# Supplementary Note: Single and Paired Edits in a Nanobody Against a YCII-Related Domain Protein

## Target and binding site

The target is a YCII-related domain-containing protein from Sphingobium; the sequence shown may be one domain of it.

Target sequence: MGTFVFEALDRPGMEARRLQARDLHRAYIRNTPTGMRCVLGGPLRERADGPMHGTLLVFEADNADDVRTFMANDPYQLADLFEMVTVWEWSLGLGHIVVG

The binding site combines helical and strand surfaces. The helices supply Gln20, Leu24 and Tyr28, then a longer run from Asp65 through Ala79 that includes Arg68, Thr69, Ala72, Asn73, Gln77 and Leu78. The strands supply Phe6 and the stretch from Glu83 to Trp88. Loop residues, among them Arg11, Asn31 and Asp80, complete the site. It is therefore a mixed surface: greasy patches at Leu78, Met84 and Trp88, with polar and charged groups between them.

The binder is a nanobody, numbered sequentially along the chain shown.

Starting design: QVQLVETGGGLVQAGGSLRLSCAASGSTLSDYAVGWFRQAPGKEREFVATILWTGGIAYYADSVKGRFTISRDNGKNMVYLQMHSLKPEDTAIYYCAAVPIRFGTTYGPRTYWGQGTQVTVSS

Predicted starting complex, target first:
Amino acid sequence: MGTFVFEALDRPGMEARRLQARDLHRAYIRNTPTGMRCVLGGPLRERADGPMHGTLLVFEADNADDVRTFMANDPYQLADLFEMVTVWEWSLGLGHIVVG
Amino acid sequence: QVQLVETGGGLVQAGGSLRLSCAASGSTLSDYAVGWFRQAPGKEREFVATILWTGGIAYYADSVKGRFTISRDNGKNMVYLQMHSLKPEDTAIYYCAAVPIRFGTTYGPRTYWGQGTQVTVSS
Repeated sequence: MGTFVFEALDRPGMEARRLQARDLHRAYIRNTPTGMRCVLGGPLRERADGPMHGTLLVFEADNADDVRTFMANDPYQLADLFEMVTVWEWSLGLGHIVVG
Repeated sequence: QVQLVETGGGLVQAGGSLRLSCAASGSTLSDYAVGWFRQAPGKEREFVATILWTGGIAYYADSVKGRFTISRDNGKNMVYLQMHSLKPEDTAIYYCAAVPIRFGTTYGPRTYWGQGTQVTVSS
């Protein structure tokens, strides 16, 4: 069991397509397999008043490859939004994760 | 590299049924996440359904939930979309999509698309 960061950056001009898949993406990441949880996440923007340009999610999981496999089926990924996807191992150093 | 071909579209009256098929070649679908999308004229391509690569759990857009069923047969290298209770609003080109489930740590996999099959639902 570890903590992993899923970071994805959109291809240019994808906000409309992202919005079409957003509700399904949110449902998908809330229904994780046994041994995996999405504990926080949200869209990335270059500026607060700008368009969404990516996704950052934090998972508890057994390993990074389980996160990669799960996220290959994400509606956002199937919709071909992402130019780059990286899964990082992560240790919480400051703050607290609050699951709402 | 995987190639996808959709079949089974056509003209059907409202309330009717169609079964779409997506045949994969060049790779084994067991290595892919798969889904169906559709695009009506002048609209963005929208998500319809996906089924987990393990084949057990499916997710549907609210507009098709209860009417459409996605399935996969990895032995036949096929994905299906069974459509019931069709409405004029379901009129669109339907596309099969596939994403490799194994990819590198720095780059995400690209989505492969079929050419699409037209579904037209008359009132």

In the starting model, CDR1 and CDR2 of the binder sit against the target's Asn73 region, and Tyr59 reaches Tyr28 and Asn31. CDR3 runs from Ala72 and Gln77 to the strand residues Met84 and Val85. The framework residues Phe37, Phe47 and Trp113 add contacts at the edge.

Structures and binding changes alike are a computational model's predictions, not observations. Each step below edits the incumbent, the best design so far, which at first is the starting design.

## Step 1: isoleucine 51 to leucine

Ile51 lies in CDR2, where its backbone hydrogen-bonds to target Asn73. The edit exchanges one aliphatic side chain for another of equal size but different branching.

For isoleucine 51 to leucine, the predicted outcome is a large loss of affinity, and the incumbent stays. The model finds no settled placement for the variant. As the listed contact belongs to the backbone, it does not explain why the side chain matters so much.

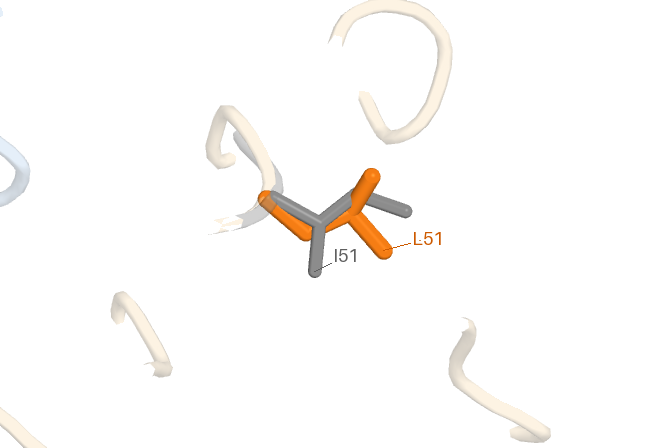
Close-up of isoleucine 51 to leucine, with the old side chain in gray and the new one in orange; no target residue (blue) is close enough to be drawn. These views use one predicted model apiece and draw its polar contacts as dashes; some don't hold up in repeat predictions, and the text doesn't count them.

## Step 2: arginine 110 to tyrosine

Arg110 is in CDR3 and has no steady contact with the target. The edit replaces a positive, flexible side chain with an aromatic one.

In the modelled arginine 110 to tyrosine variant, the interaction with the target is greatly weakened, and the incumbent is kept. The binder no longer docks in a well-defined way. With no contact at Arg110 to lose, the cause remains open.

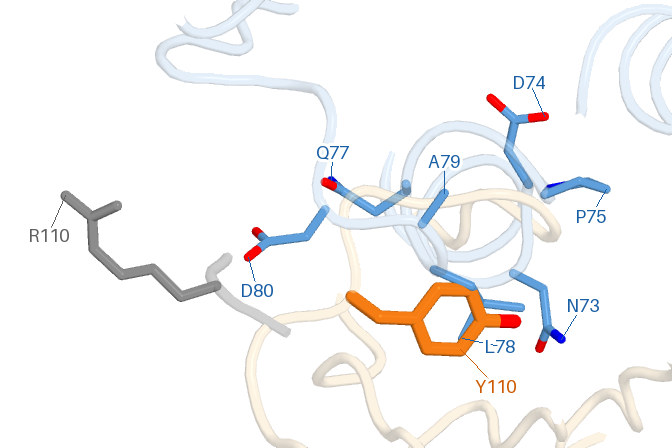
Close-up of arginine 110 to tyrosine, laid onto the earlier design's pose, near target residues Asn73 to Pro75 and Gln77 to Asp80.

## Step 3: isoleucine 51 to phenylalanine with glycine 108 to alanine

Two edits come together. Ile51 again offers its backbone hydrogen bond to Asn73, while Gly108, in CDR3, makes only slight contact with target Met84.

In silico, isoleucine 51 to phenylalanine with glycine 108 to alanine should lower affinity for the target, so neither edit is carried forward. Phe51 has no steady contact, and Ala108 only grazes Glu83 and Met84. Binder Thr105, Tyr107 and Pro109 gain packing on Trp88, Arg68 and Met84, but Phe37, Phe47 and Thr50 lose packing on Ala79, Pro75 and Leu78. The loss may reflect this shift; the pair does not show which edit is responsible.

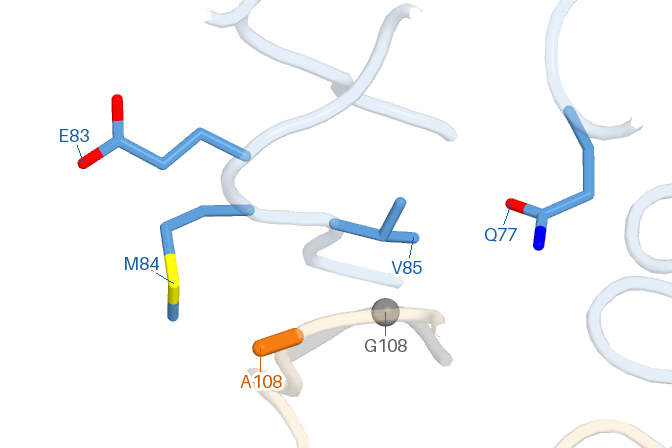
Close-up of glycine 108 to alanine, with target residues Gln77, Glu83, Met84 and Val85.

## Step 4: tyrosine 59 to aspartate

Tyr59, in CDR2, packs against target Tyr28, and its side chain hydrogen-bonds to the backbone of Asn31. The edit puts a small, negatively charged group in place of the ring.

For tyrosine 59 to aspartate, the predicted outcome is a large loss of affinity; the incumbent is unchanged. The variant has no reliable predicted placement. Losing the aromatic surface that covers Tyr28 is a likely contributor.

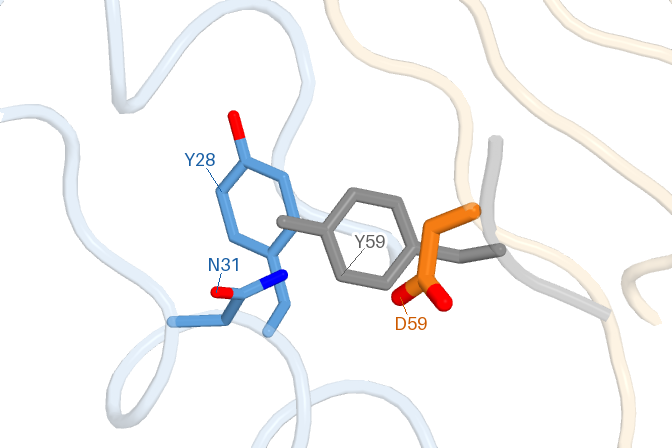
Close-up of tyrosine 59 to aspartate, with target residues Tyr28 and Asn31.

## Step 5: alanine 33 to aspartate

Ala33, in CDR1, is a small nonpolar residue packed against target Ala72 and Asn73. Aspartate is larger and carries a negative charge.

In the modelled alanine 33 to aspartate variant, the interaction with the target is greatly weakened, and the edit is dropped. No dependable pose emerges. A charge placed against Ala72, in a spot that had held only a methyl group, probably fits poorly.

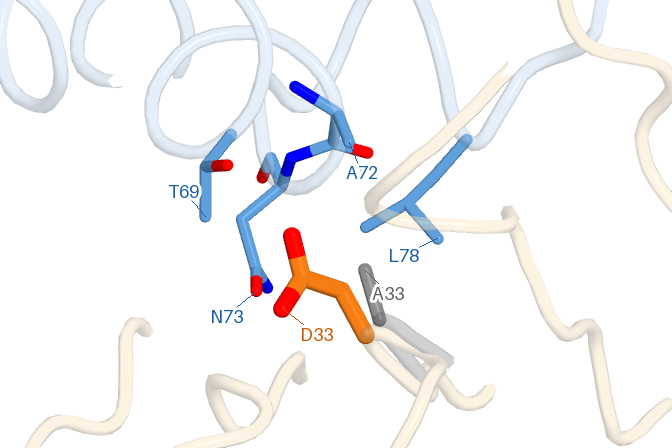
Close-up of alanine 33 to aspartate, laid onto the earlier design's pose, with target residues Thr69, Ala72, Asn73 and Leu78.

## Step 6: leucine 52 to asparagine with threonine 111 to tyrosine

Leu52, in CDR2, packs on target Tyr28 and Asn73. Thr111, in CDR3, packs on Asp80 and uses its side chain to hydrogen-bond to the backbone of Gln77. One edit makes a greasy residue polar; the other makes a small residue large.

In silico, leucine 52 to asparagine with threonine 111 to tyrosine should greatly lower affinity for the target, and the incumbent stands. The model cannot place the variant with confidence. Lost greasy packing at 52 and added bulk at 111 are both plausible causes, and the pair cannot separate them.

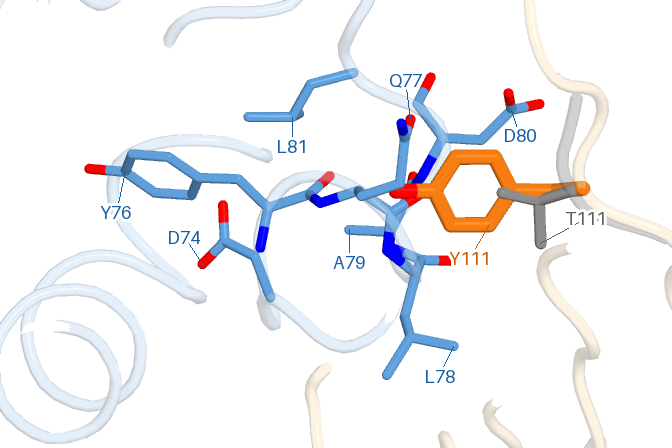
Close-up of threonine 111 to tyrosine, laid onto the earlier design's pose, with target residues Asp74 and Tyr76 to Leu81.

## Step 7: tyrosine 107 to phenylalanine

Tyr107, in CDR3, pairs backbone to backbone with target Val85. The edit removes only the ring's hydroxyl group.

For tyrosine 107 to phenylalanine, the predicted outcome is a loss of affinity, and tyrosine is retained. Phe107 makes only light contact with Glu83, Met84 and Val85, and elsewhere Trp53 loses its backbone hydrogen bond to Asn73. The hydroxyl seems to matter, although no listed contact shows it at work.

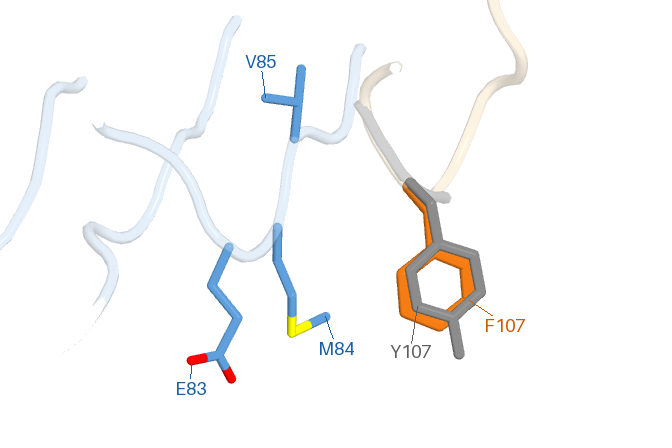
Close-up of tyrosine 107 to phenylalanine, with target residues Glu83, Met84 and Val85.

## Step 8: glycine 35 to leucine with isoleucine 51 to valine

Gly35, in CDR1, lightly touches target Leu78. Ile51 makes its backbone hydrogen bond to Asn73. The first edit adds a whole side chain; the second trims one slightly.

In the modelled glycine 35 to leucine with isoleucine 51 to valine variant, the interaction with the target is greatly weakened, and neither edit is kept. No firm pose is predicted. Crowding from Leu35 is a reasonable suspicion, but the share due to Val51 is unknown.

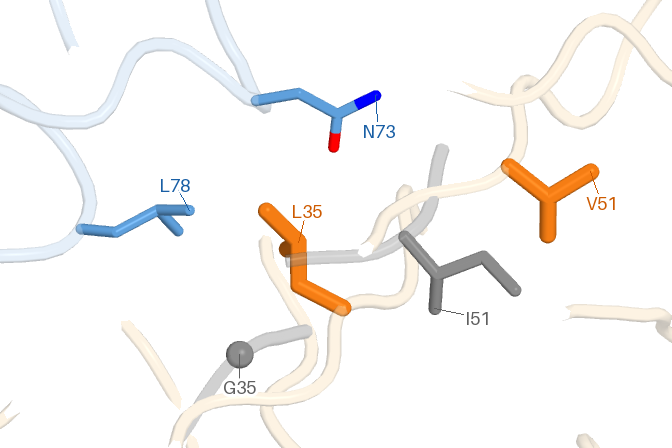
Close-up of glycine 35 to leucine and isoleucine 51 to valine, with target residues Asn73 and Leu78.

## Step 9: threonine 106 to glutamine

Thr106, in CDR3, packs on target Met84. Glutamine is longer and ends in an amide.

In silico, threonine 106 to glutamine should raise affinity for the target, and the variant becomes the incumbent. Gln106 itself shows no steady contact here. The gains lie elsewhere: Trp53 packs on Phe70 and Asn73, and Thr111 hydrogen-bonds to Gln77. The benefit thus appears indirect, and the contacts do not show how it arises.

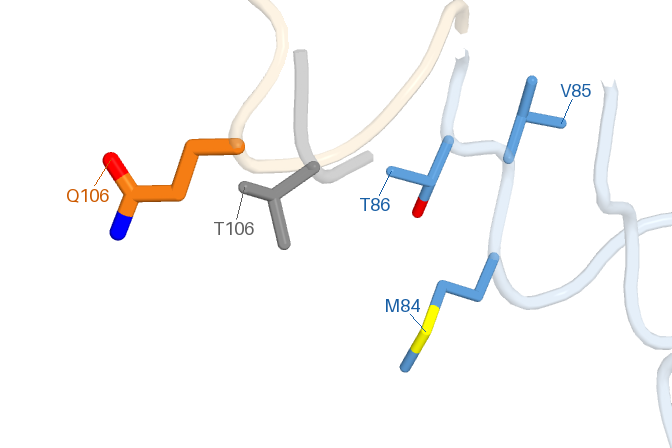
Close-up of threonine 106 to glutamine, with target residues Met84, Val85 and Thr86.

## Step 10: glycine 35 to isoleucine

This edit revisits Gly35, now in the design carrying Gln106. The glycine still lies lightly against Leu78, and isoleucine would add a branched, greasy side chain.

For glycine 35 to isoleucine, the predicted outcome is a large loss of affinity, and glycine remains. The pose is again unresolved. Tested alone, this edit supports the idea that there is little room for a side chain at position 35.

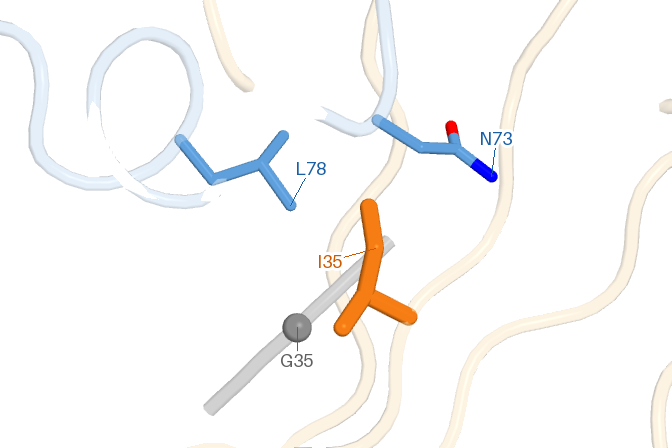
Close-up of glycine 35 to isoleucine, with target residues Asn73 and Leu78.

## Step 11: tyrosine 107 to tryptophan

In the incumbent, Tyr107 makes light contact with target Glu83 and Val85. Tryptophan keeps an aromatic character but is larger and lacks the phenol hydroxyl.

In the modelled tyrosine 107 to tryptophan variant, the interaction with the target is weakened, and the edit is set aside. Trp107 only skims Met84 and Val85. Ala33 gains packing on Ala72 and Ile51 a backbone hydrogen bond to Asn73, while Glu44, Glu46 and Thr111 lose contacts with Ala16, Gln20 and Gln77. Like phenylalanine, tryptophan lacks the hydroxyl, which may be the common thread.

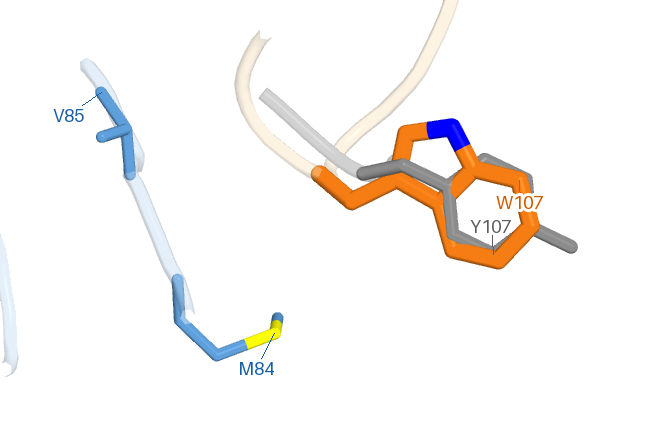
Close-up of tyrosine 107 to tryptophan, with target residues Met84 and Val85.

## Step 12: isoleucine 101 to methionine

Ile101, in CDR3, packs on target Thr69 and hydrogen-bonds to it through its backbone. Methionine is also greasy, but longer and more flexible.

In silico, isoleucine 101 to methionine should lower affinity for the target; the incumbent holds. Met101 packs on Thr69 and Ala72 but loses the backbone bond. Hydrogen bonds from Trp53 to Asn73 and from Thr111 to Gln77 also disappear, which may outweigh the added packing.

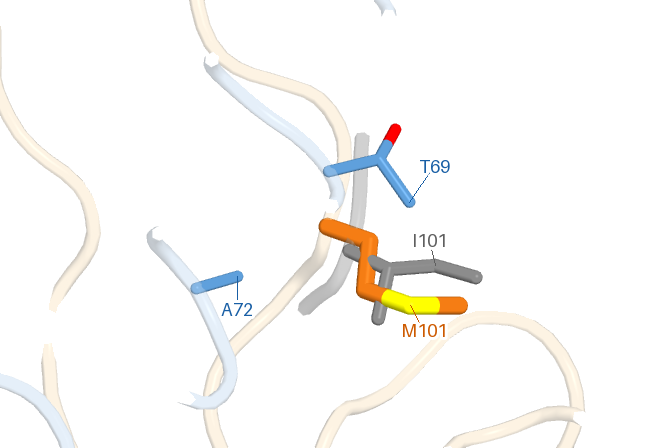
Close-up of isoleucine 101 to methionine, with target residues Thr69 and Ala72.

## Step 13: tyrosine 59 to threonine

Tyr59 still packs on target Tyr28 and hydrogen-bonds to Asn31. Threonine keeps a hydroxyl but has no ring and is much shorter.

For tyrosine 59 to threonine, the predicted outcome is a large loss of affinity, and tyrosine stays. The model settles on no clear placement. Since neither aspartate nor threonine has a ring, the aromatic surface is probably what this position needs.

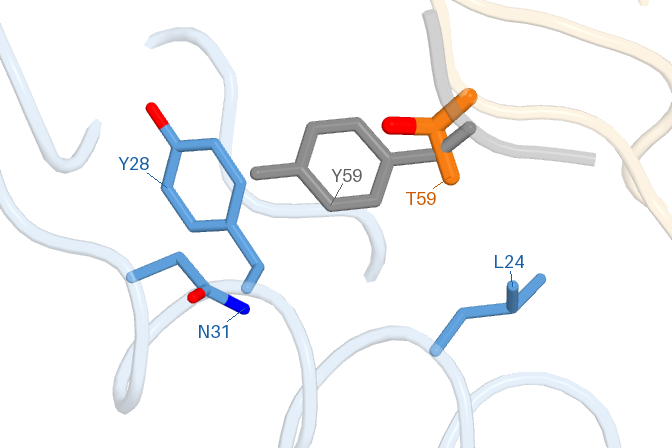
Close-up of tyrosine 59 to threonine, with target residues Leu24, Tyr28 and Asn31.

## Step 14: isoleucine 101 to valine

Ile101 has the same packing and backbone bond to Thr69 as before. Valine is shorter by one carbon.

In the modelled isoleucine 101 to valine variant, the interaction with the target is greatly weakened, and the incumbent is retained. Val101 keeps the backbone bond but not the packing on Thr69; Trp53 loses Phe70, and Thr111 loses Gln77. The shorter side chain probably leaves Thr69 poorly covered.

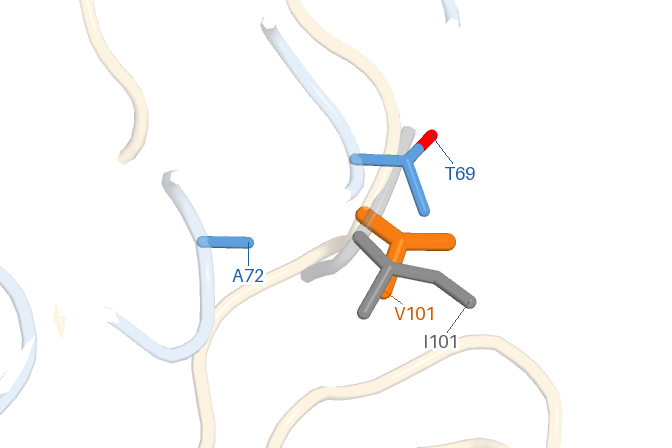
Close-up of isoleucine 101 to valine, with target residues Thr69 and Ala72.

## Step 15: glycine 104 to threonine with glycine 108 to arginine

Both glycines are in CDR3. Gly104 has no steady target contact, and Gly108 slightly touches Val85. The edits add a small polar side chain and a long positive one.

In silico, glycine 104 to threonine with glycine 108 to arginine should greatly raise affinity for the target, and the pair enters the incumbent. Arg108 forms a salt bridge with Glu83 and packs on Met84, while the backbone of Thr104 hydrogen-bonds to Arg68. Ala33, Ile51 and Tyr59 gain contacts with Ala72, Asn73 and Asn31; Glu44, Glu46 and Trp53 lose theirs with Ala16, Gln20 and Phe70. Opposite charges at 108 and Glu83 offer a likely reason, though the two edits are not tested apart.

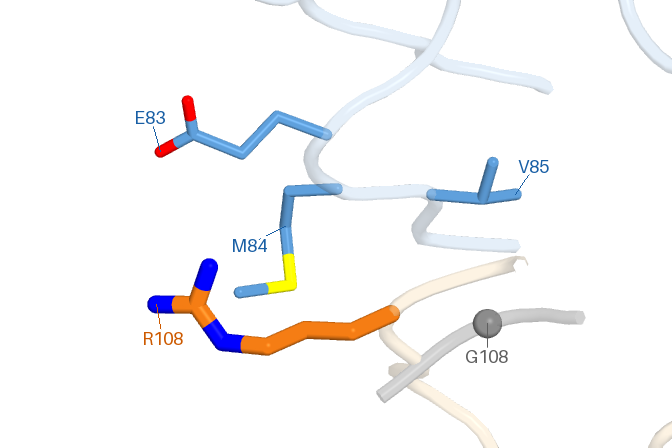
Close-up of glycine 108 to arginine, with target residues Glu83, Met84 and Val85.

## Step 16: valine 99 to asparagine

Val99, at the start of CDR3, packs on target Gln77 and Leu78. Asparagine is similar in size but polar.

For valine 99 to asparagine, the predicted outcome is a gain of affinity, and asparagine joins the incumbent. The Asn99 side chain hydrogen-bonds to the backbone of Ala72 and to Gln77. An amide probably suits these polar partners better than a purely greasy group.

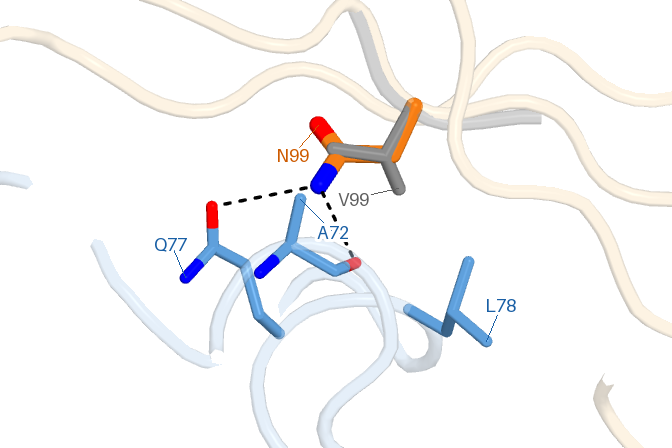
Close-up of valine 99 to asparagine, with target residues Ala72, Gln77 and Leu78.

## Step 17: threonine 105 to phenylalanine

Thr105, in CDR3, pairs backbone to backbone with target Val87 and packs on Trp88. Phenylalanine adds a large aromatic ring.

In the modelled threonine 105 to phenylalanine variant, the interaction with the target is about preserved, and the incumbent keeps threonine. Phe105 holds the Val87 pairing and packs on both Thr86 and Trp88. The extra packing brings no clear predicted benefit.

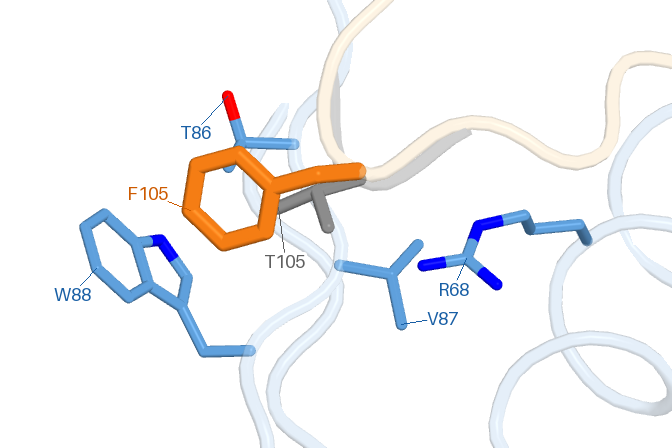
Close-up of threonine 105 to phenylalanine, with target residues Arg68, Thr86, Val87 and Trp88.

## Step 18: valine 34 to glycine

Val34, in CDR1, makes slight contact with target Asn73 and Leu78. The edit removes its side chain entirely.

In silico, valine 34 to glycine should greatly lower affinity for the target, and valine stays. Gly34 still touches Asn73 lightly but no longer reaches Leu78. So small a change in contact does not account for the size of the loss; glycine's added backbone flexibility may play a part.

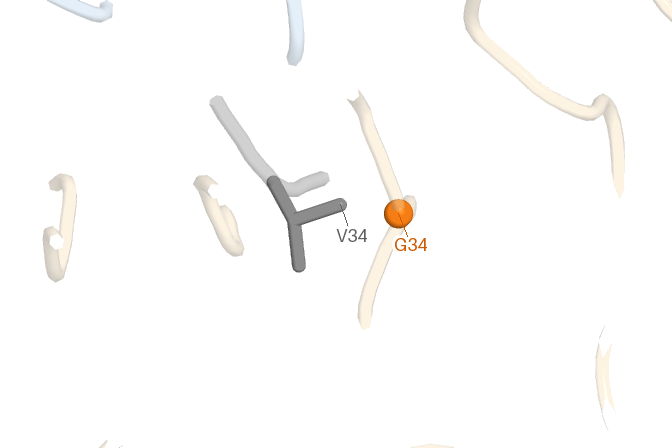
Close-up of valine 34 to glycine; no target residue is close enough to be drawn.

## Final design

The best design is the incumbent from step 16. It carries Asn99, Thr104, Gln106 and Arg108, and its predicted affinity is far better than that of the starting design.

Final design: QVQLVETGGGLVQAGGSLRLSCAASGSTLSDYAVGWFRQAPGKEREFVATILWTGGIAYYADSVKGRFTISRDNGKNMVYLQMHSLKPEDTAIYYCAANPIRFTTQYRPRTYWGQGTQVTVSS

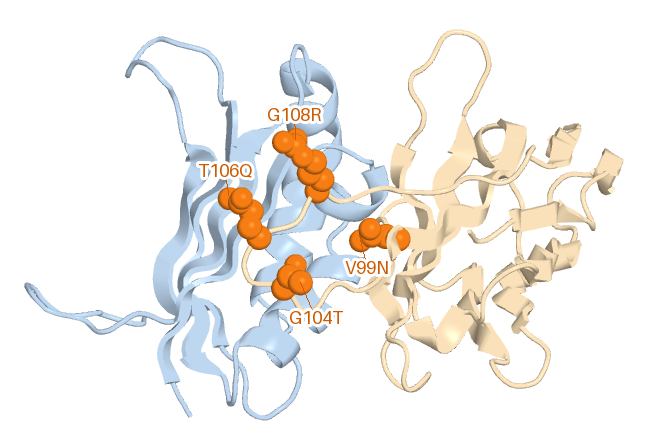
The whole final complex, with the target in pale blue, the binder in pale orange, and the side chains that differ from the start as orange spheres.

## What this target wants from a binder

The predictions favor a CDR3 that lies along the target's strand residues and mixes polar, charged and greasy contacts. At position 108, a positive side chain can pair with Glu83 and cover Met84, though the evidence for arginine comes with Thr104 alongside. At 106, glutamine is favored over threonine; in the final model it packs on Met84 and Thr86 and hydrogen-bonds to Thr86. At 99, a compact amide serves Ala72 and Gln77 better than valine.

Other positions are best left alone. Tyrosine is favored at 59, where both ringless replacements fail in the model, and at 107, where neither phenylalanine nor tryptophan substitutes for it. Isoleucine is favored at 101, since both a shorter and a longer greasy side chain lose predicted affinity. Position 105 is more tolerant: threonine and phenylalanine come out about equal.

Where CDR1 and CDR2 meet Asn73 and Leu78, the predictions favor keeping Ala33 small and uncharged, Val34 intact and Gly35 without a side chain. Ile51 is also best kept: leucine alone is costly, while phenylalanine and valine were tried only in losing pairs. Arg110 should stay too, though the contacts do not say why. Caution also applies to Leu52 and Thr111, whose edits were tested only together. Above all, the predictions advise against bulk or charge in the tight CDR1 contacts and against losing the aromatic ring at 59.